User: The target is endolysin.

Target sequence: MAKFKLNEQRRAFLDAIAYCEGTDNGRQQTRNHGYDVVVGGSLFSDYSKHPDRLVRLRPGLSSTAAGRYQLLSRYYDVYKKQLGLPDFGPDSQDQIALQQISERKALEDIDAGRIESAVAKCNKTWASLPGSPYGQHTYSMAVFLEQFRKAGGKVAA

Starting nanobody, numbered sequentially: QVQLVESGGGMVQPGGSLRLSCAASGFDFSIYSFSWVRRAPGKGPEWVSYINDYGLRTLYADSVKGRFTISRDNAKNTLYLQMNSLKPEDTALYYCARYSGPGTYLDYWGQGTQVTVSS

Computed backbone of the complex, before any changes:
Amino acid sequence: MAKFKLNEQRRAFLDAIAYCEGTDNGRQQTRNHGYDVVVGGSLFSDYSKHPDRLVRLRPGLSSTAAGRYQLLSRYYDVYKKQLGLPDFGPDSQDQIALQQISERKALEDIDAGRIESAVAKCNKTWASLPGSPYGQHTYSMAVFLEQFRKAGGKVAA
Amino acid sequence: QVQLVESGGGMVQPGGSLRLSCAASGFDFSIYSFSWVRRAPGKGPEWVSYINDYGLRTLYADSVKGRFTISRDNAKNTLYLQMNSLKPEDTALYYCARYSGPGTYLDYWGQGTQVTVSS
């Protein structure tokens, strides 16, 4: 039984994250909305578990990030156990991402339409999000909000 | 400039305990994740433990689970490793190391602190 309900606000927030992470942005090859994307752009097909594929992106930079929200393999077993997940399929990936958002205390912000606040809380989990402090490529808040609204999300007045 | 300075190493008998510290300066400690990594004589680096930026998510190598505890105090910019039930195979130079951001690589390391468990 899924721990988190995936209401319209939460789905829209996840869609905007996927856009910023580059897994579901109209440019990344995918068979399933970015759920099958490995960091670096290759795909996986076995959703029974996290693919745990170490990808060398360049000298001194490697990653195991996979799925729509680019989860590192080191986190998978802990979240699978905590959430009672059967696999690494799309529903499981959404639950892990929502748990990560909950750990940042951003779920209420998302539900209430306080999206800039939610992004500021979550941009330490996903470095591509607006205002992320790590000196990596980030999207503007305007772009994030555009994707959020396009996905059916409502921003509070 | 990023600085990480380990301390708290020393000599201890098997079954003993030590607490390592890693003092951080030159960056906002509270937004970075860390690992402890050790290097035994004649061997390559071995990952020991991980902690995320807010301290909830901790991970351990199988060889140290139940004996070692990683923690952090973001107000003091300090990372810790509590090592209990020490064994001769825990003898190593212990490094704290910073991740460059979420989901990335270790970019800065301390000088290491020596732990020696003599049988």

All structures and binding effects here are inferred by computation rather than observed.

Is the binder's proline 102 to leucine variant a stronger binder?

Advisor: No, it is predicted to be far weaker. In CDR3 of the starting design, our template, Pro102 rests against the target's Lys124, Thr125, Ala127 and Tyr134. With leucine, the binder has no reliable placement, perhaps because the longer side chain fits poorly there.

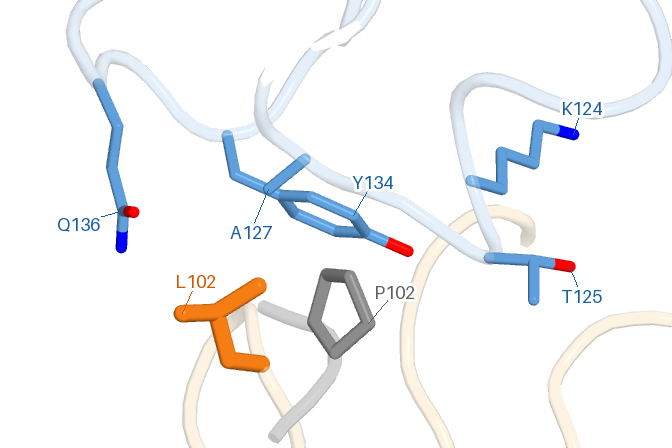
Proline 102 to leucine, with the old side chain gray, the new one orange, and target residues including Thr125, Ala127 and Tyr134 blue. Here and below, any dashes link polar atoms that lie close in one sampled model; the discussion ignores those that don't recur across predictions.

User: After the arginine 57 to lysine mutation, does binding go down?

Advisor: No, predicted binding stays about level. Arg57 in CDR2 lies against the target's Tyr79, hydrogen-bonds to Tyr79 and Gln82, and forms a salt bridge with Glu103. Lysine, also long and positive, keeps the Gln82 and Glu103 links and packs against Val78 and Tyr79. Elsewhere, binder Thr104 gains contacts while Leu56 and Pro102 lose some packing. The template keeps arginine.

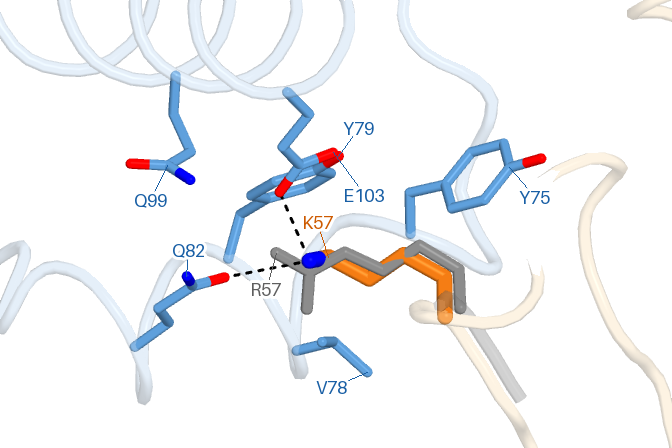
Arginine 57 to lysine, with target Val78, Tyr79, Gln82 and Glu103.

User: How does leucine 56 to asparagine look for binding?

Advisor: Poor; modelled binding deteriorates sharply. Leu56 in CDR2 leans on the target's Glu103. The asparagine variant cannot be placed with confidence, so I can only infer that a polar amide replaces that nonpolar surface badly.

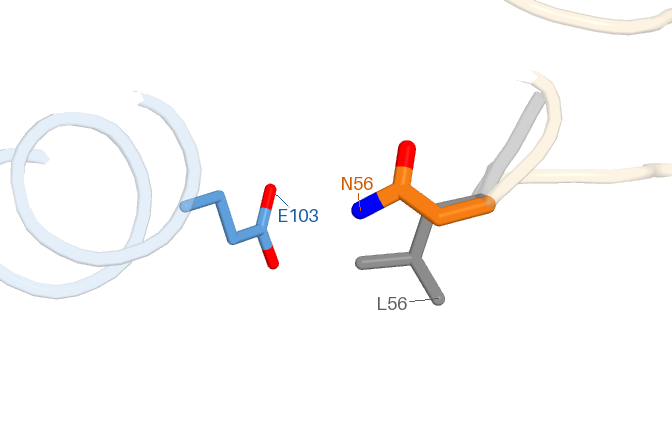
Leucine 56 to asparagine, beside target Glu103.

User: Quick check on arginine 57 to alanine: gain, loss, or wash?

Advisor: A large predicted loss. No dependable complex emerges. A methyl group probably cannot supply the packing that arginine and lysine give the target's Tyr79, and it offers nothing polar to Gln82 or Glu103.

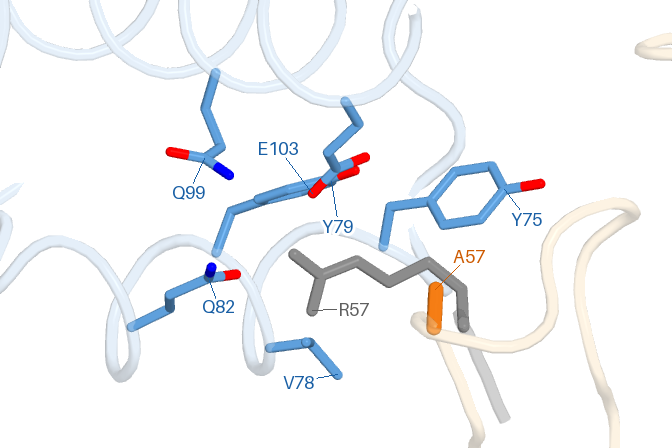
Arginine 57 to alanine, with target Tyr79, Gln82 and Glu103.

User: Would ordering tyrosine 54 to lysine give me a better binder than I have now?

Advisor: No, a much worse one is expected. Tyr54 in CDR2 hydrogen-bonds to the target's Glu103 and packs against both Glu103 and Arg104. The lysine variant's binding mode is uncertain, but a positive charge near Arg104 may be unwelcome.

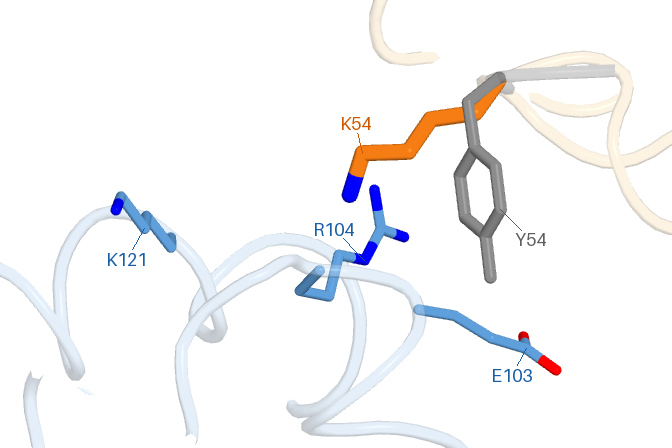
Tyrosine 54 to lysine, overlaid on the template's pose, with target Glu103, Arg104 and Lys121.

User: Is the version with leucine 56 to glycine and serine 100 to proline better than the template?

Advisor: No, it is computed to be a far poorer binder. Glycine removes the side chain that meets target Glu103. Proline restricts the CDR3 backbone where Ser100 only grazes target Tyr134 and Gln136. There is no trustworthy pose, and neither mutation can be blamed alone, though the asparagine variant already suggests that position 56 is sensitive.

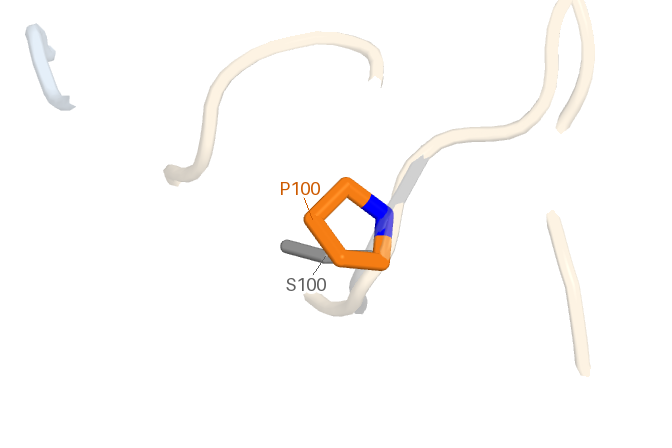
Serine 100 to proline, overlaid on the template's pose, with no target residue near enough to draw.

User: Is the aspartate 53 to leucine variant a stronger binder?

Advisor: No, the prediction is much weaker binding. Asp53 in CDR2 forms a salt bridge with the target's Arg104, which uncharged leucine cannot do. The variant finds no convincing position on the target, suggesting that this charge pair helps anchor the loop.

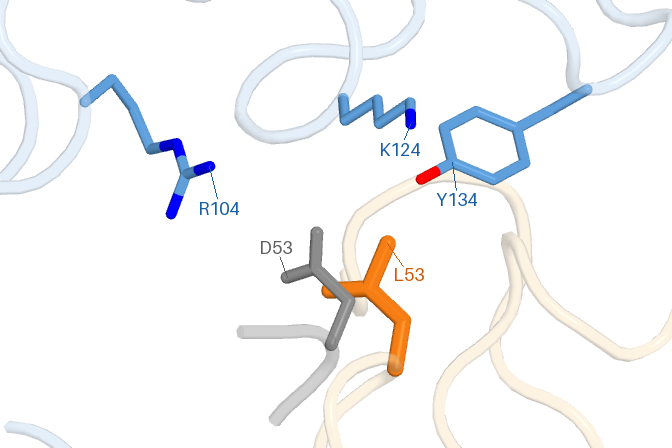
Aspartate 53 to leucine, with target Arg104, Lys124 and Tyr134.

User: After the tyrosine 54 to leucine mutation, does binding go down?

Advisor: No, predicted binding goes up instead, by a lot. Leucine gives up the hydrogen bond to target Glu103 but still lies against Glu103 and Arg104. A compact, neutral side chain may suit their carbon stems better than tyrosine or lysine does.

CDR3 contacts shift too, which may contribute. Binder Thr104 gains a hydrogen bond to the target's Ser62 backbone and packing against Leu72, while binder Pro102 leaves target Lys124. This variant becomes the template.

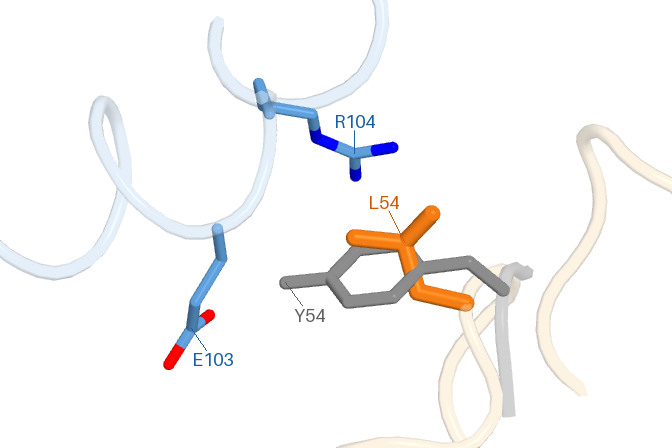
Tyrosine 54 to leucine, beside target Glu103 and Arg104.

User: How does proline 102 to glutamine look for binding?

Advisor: Poor; computed binding deteriorates. Glutamine touches and hydrogen-bonds to the target's Gln136, but abandons proline's contacts with Thr125, Ala127 and Tyr134. Binder Thr104 also loses its hold on target Ser62 and Leu72. As with leucine here, a longer side chain seems hard to accommodate.

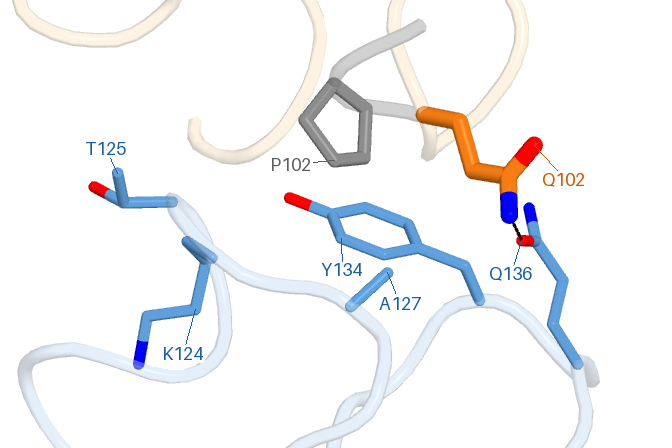
Proline 102 to glutamine, with target Thr125, Ala127, Tyr134 and Gln136.

User: Glycine 103 to methionine: gain, loss, or wash?

Advisor: A loss, predicted to be large. The backbone of Gly103 in CDR3 hydrogen-bonds to the target's Arg74. Methionine reaches target Leu61, but that bond disappears, possibly because fitting the long side chain displaces the backbone.

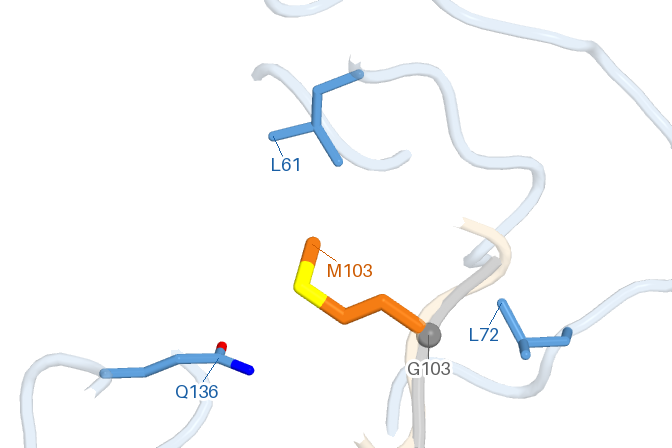
Glycine 103 to methionine, with target Leu61, Leu72 and Gln136.

User: Would ordering arginine 57 to isoleucine give me a better binder?

Advisor: Yes, a better one is predicted. Isoleucine keeps the packing that arginine makes in this template against Tyr75, Val78 and Tyr79, on a target helix. It loses the hydrogen bonds to Tyr79 and Gln82 and the salt bridge with Glu103. Together with the lysine and alanine variants, this suggests that covering the hydrophobic patch matters more than charge. Ile57 joins Leu54 in the template.

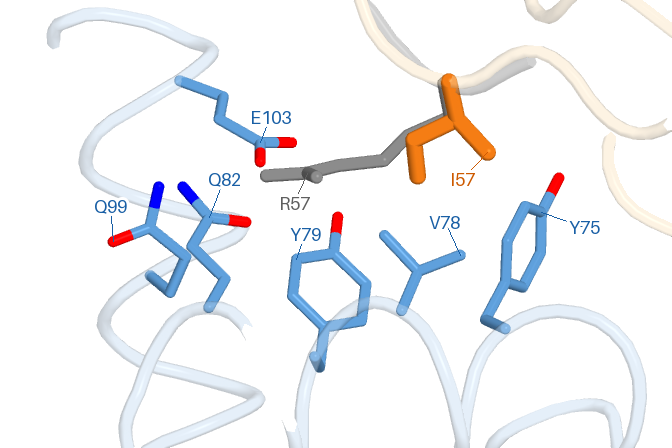
Arginine 57 to isoleucine, with target Tyr75, Val78, Tyr79, Gln82 and Glu103.

User: Is the tyrosine 50 to tryptophan version better than this template?

Advisor: No, it is modelled as a far poorer binder. Either residue at this CDR2 position sits against the target's Arg74 and Tyr75, but only tyrosine hydrogen-bonds to Tyr75. The lost bond, the bulkier ring, or both could be responsible.

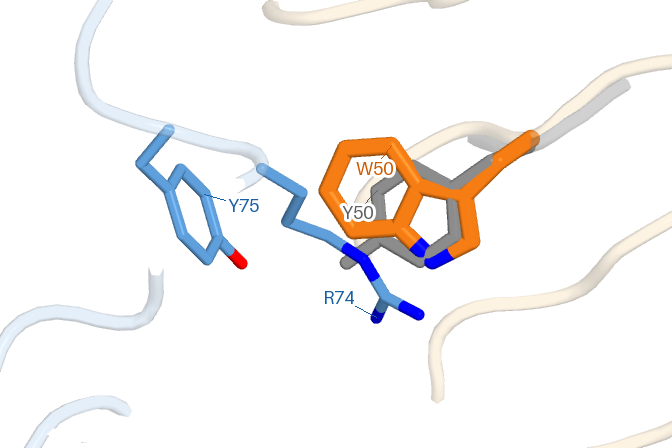
Tyrosine 50 to tryptophan, beside target Arg74 and Tyr75.

User: Is the proline 102 to alanine variant a stronger binder?

Advisor: No, it is expected to bind about as well. Alanine loses proline's packing against target Thr125, Ala127 and Tyr134 and merely brushes Leu72 and Gln136. Binder Tyr99 loses its hydrogen bond to target Arg74, while the binder's Gly103 backbone gains one. Binder Thr104 trades target Ser62 and Leu72 for Ser63, and binder Tyr105 picks up target Leu61. A small residue may let the loop settle into an equivalent arrangement. The template keeps proline.

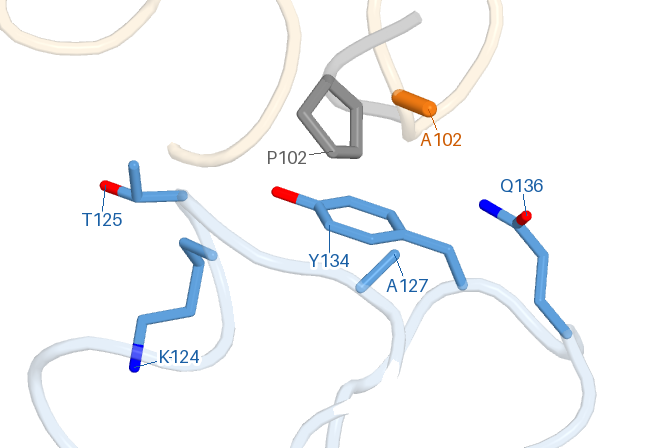
Proline 102 to alanine, with target Thr125, Ala127, Tyr134 and Gln136.

User: After glycine 103 to threonine together with threonine 104 to aspartate, does binding go down?

Advisor: No, it goes up in the prediction. In the current template, Gly103 only skims target Leu72, whereas Thr103 meets target Leu61 and makes a backbone hydrogen bond to Arg74, a combination methionine does not achieve.

Binder Thr104 packs against target Leu72 and bonds to the Ser62 backbone. Asp104 instead pairs backbone to backbone with target Ser62, lies against Ser63 and Thr64, hydrogen-bonds to Thr64's backbone and side chain, and forms a salt bridge with Arg74. Binder Tyr105 gains contact with target Gly60, while binder Tyr99 loses its hydrogen bond to Arg74.

A carboxylate plausibly suits this cluster of hydrogen-bond donors and positive charge, but neither mutation can be credited separately. Both enter the template.

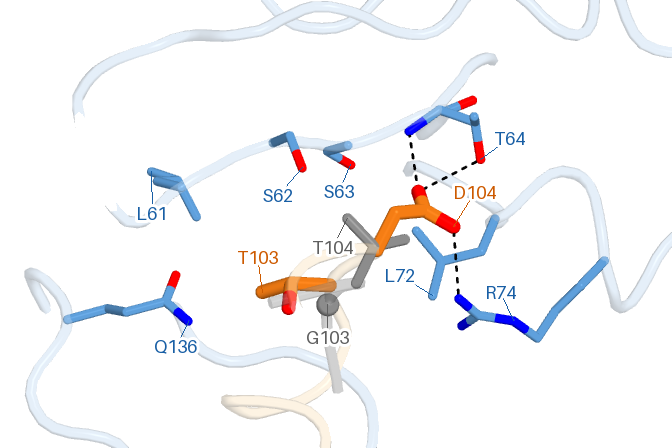
Glycine 103 to threonine and threonine 104 to aspartate, with target Leu61, Ser62, Ser63, Thr64 and Arg74.

User: How does serine 100 to tyrosine look for binding?

Advisor: Unremarkable, with predicted binding about unchanged. Ser100 hardly reaches target Tyr134, while tyrosine packs against target Leu61 and Gln136 and bonds to Gln136 through its backbone. The contacts do not explain why this brings no gain. The template keeps serine.

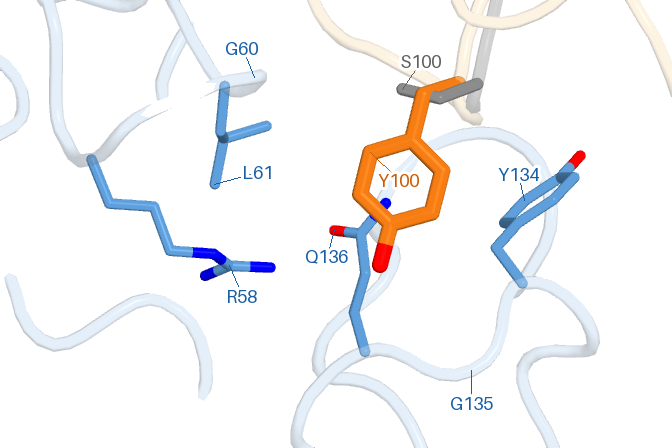
Serine 100 to tyrosine, with target Leu61, Tyr134 and Gln136.

User: Which design is best overall?

Advisor: The one combining tyrosine 54 to leucine, arginine 57 to isoleucine, glycine 103 to threonine and threonine 104 to aspartate. It is predicted to bind far better than the start, with a confidently modelled interface.

Its sequence: QVQLVESGGGMVQPGGSLRLSCAASGFDFSIYSFSWVRRAPGKGPEWVSYINDLGLITLYADSVKGRFTISRDNAKNTLYLQMNSLKPEDTALYYCARYSGPTDYLDYWGQGTQVTVSS

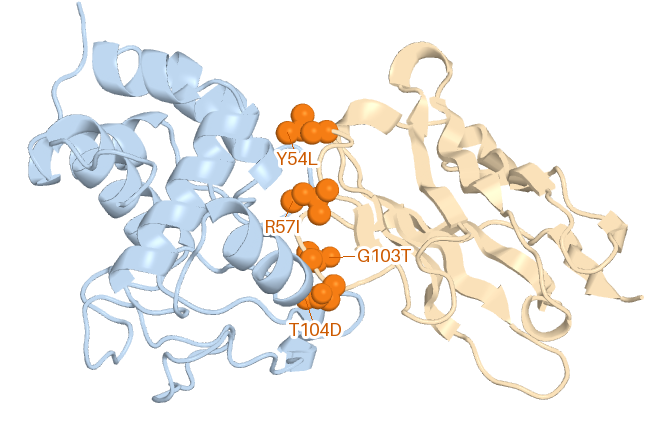
The whole final complex, with the target pale blue, the binder pale orange, and side chains that differ from the start as orange spheres.

User: What does this target want from a binder?

Advisor: In CDR2, the predictions favor Tyr50 hydrogen-bonding to target Tyr75 and Asp53 pairing with target Arg104. Around these they favor medium-sized hydrophobic side chains: Leu54 and Leu56 against target Glu103, and Ile57 over target Tyr75, Val78 and Tyr79.

In CDR3, they favor compact proline or alanine at 102, and Thr103 with Asp104 to engage target Arg74 and the stretch from Leu61 to Thr64. Position 100 accepts serine or tyrosine. Binder Ile31 and Tyr32 also contact target Tyr134, and binder Leu59 and Tyr99 contact target Arg74, though no variant tests them.

The predictions argue against tryptophan at binder position 50, leucine at 53, lysine at 54, asparagine at 56, alanine at 57, long side chains at 102 or 103, and glycine at 56 combined with proline at 100.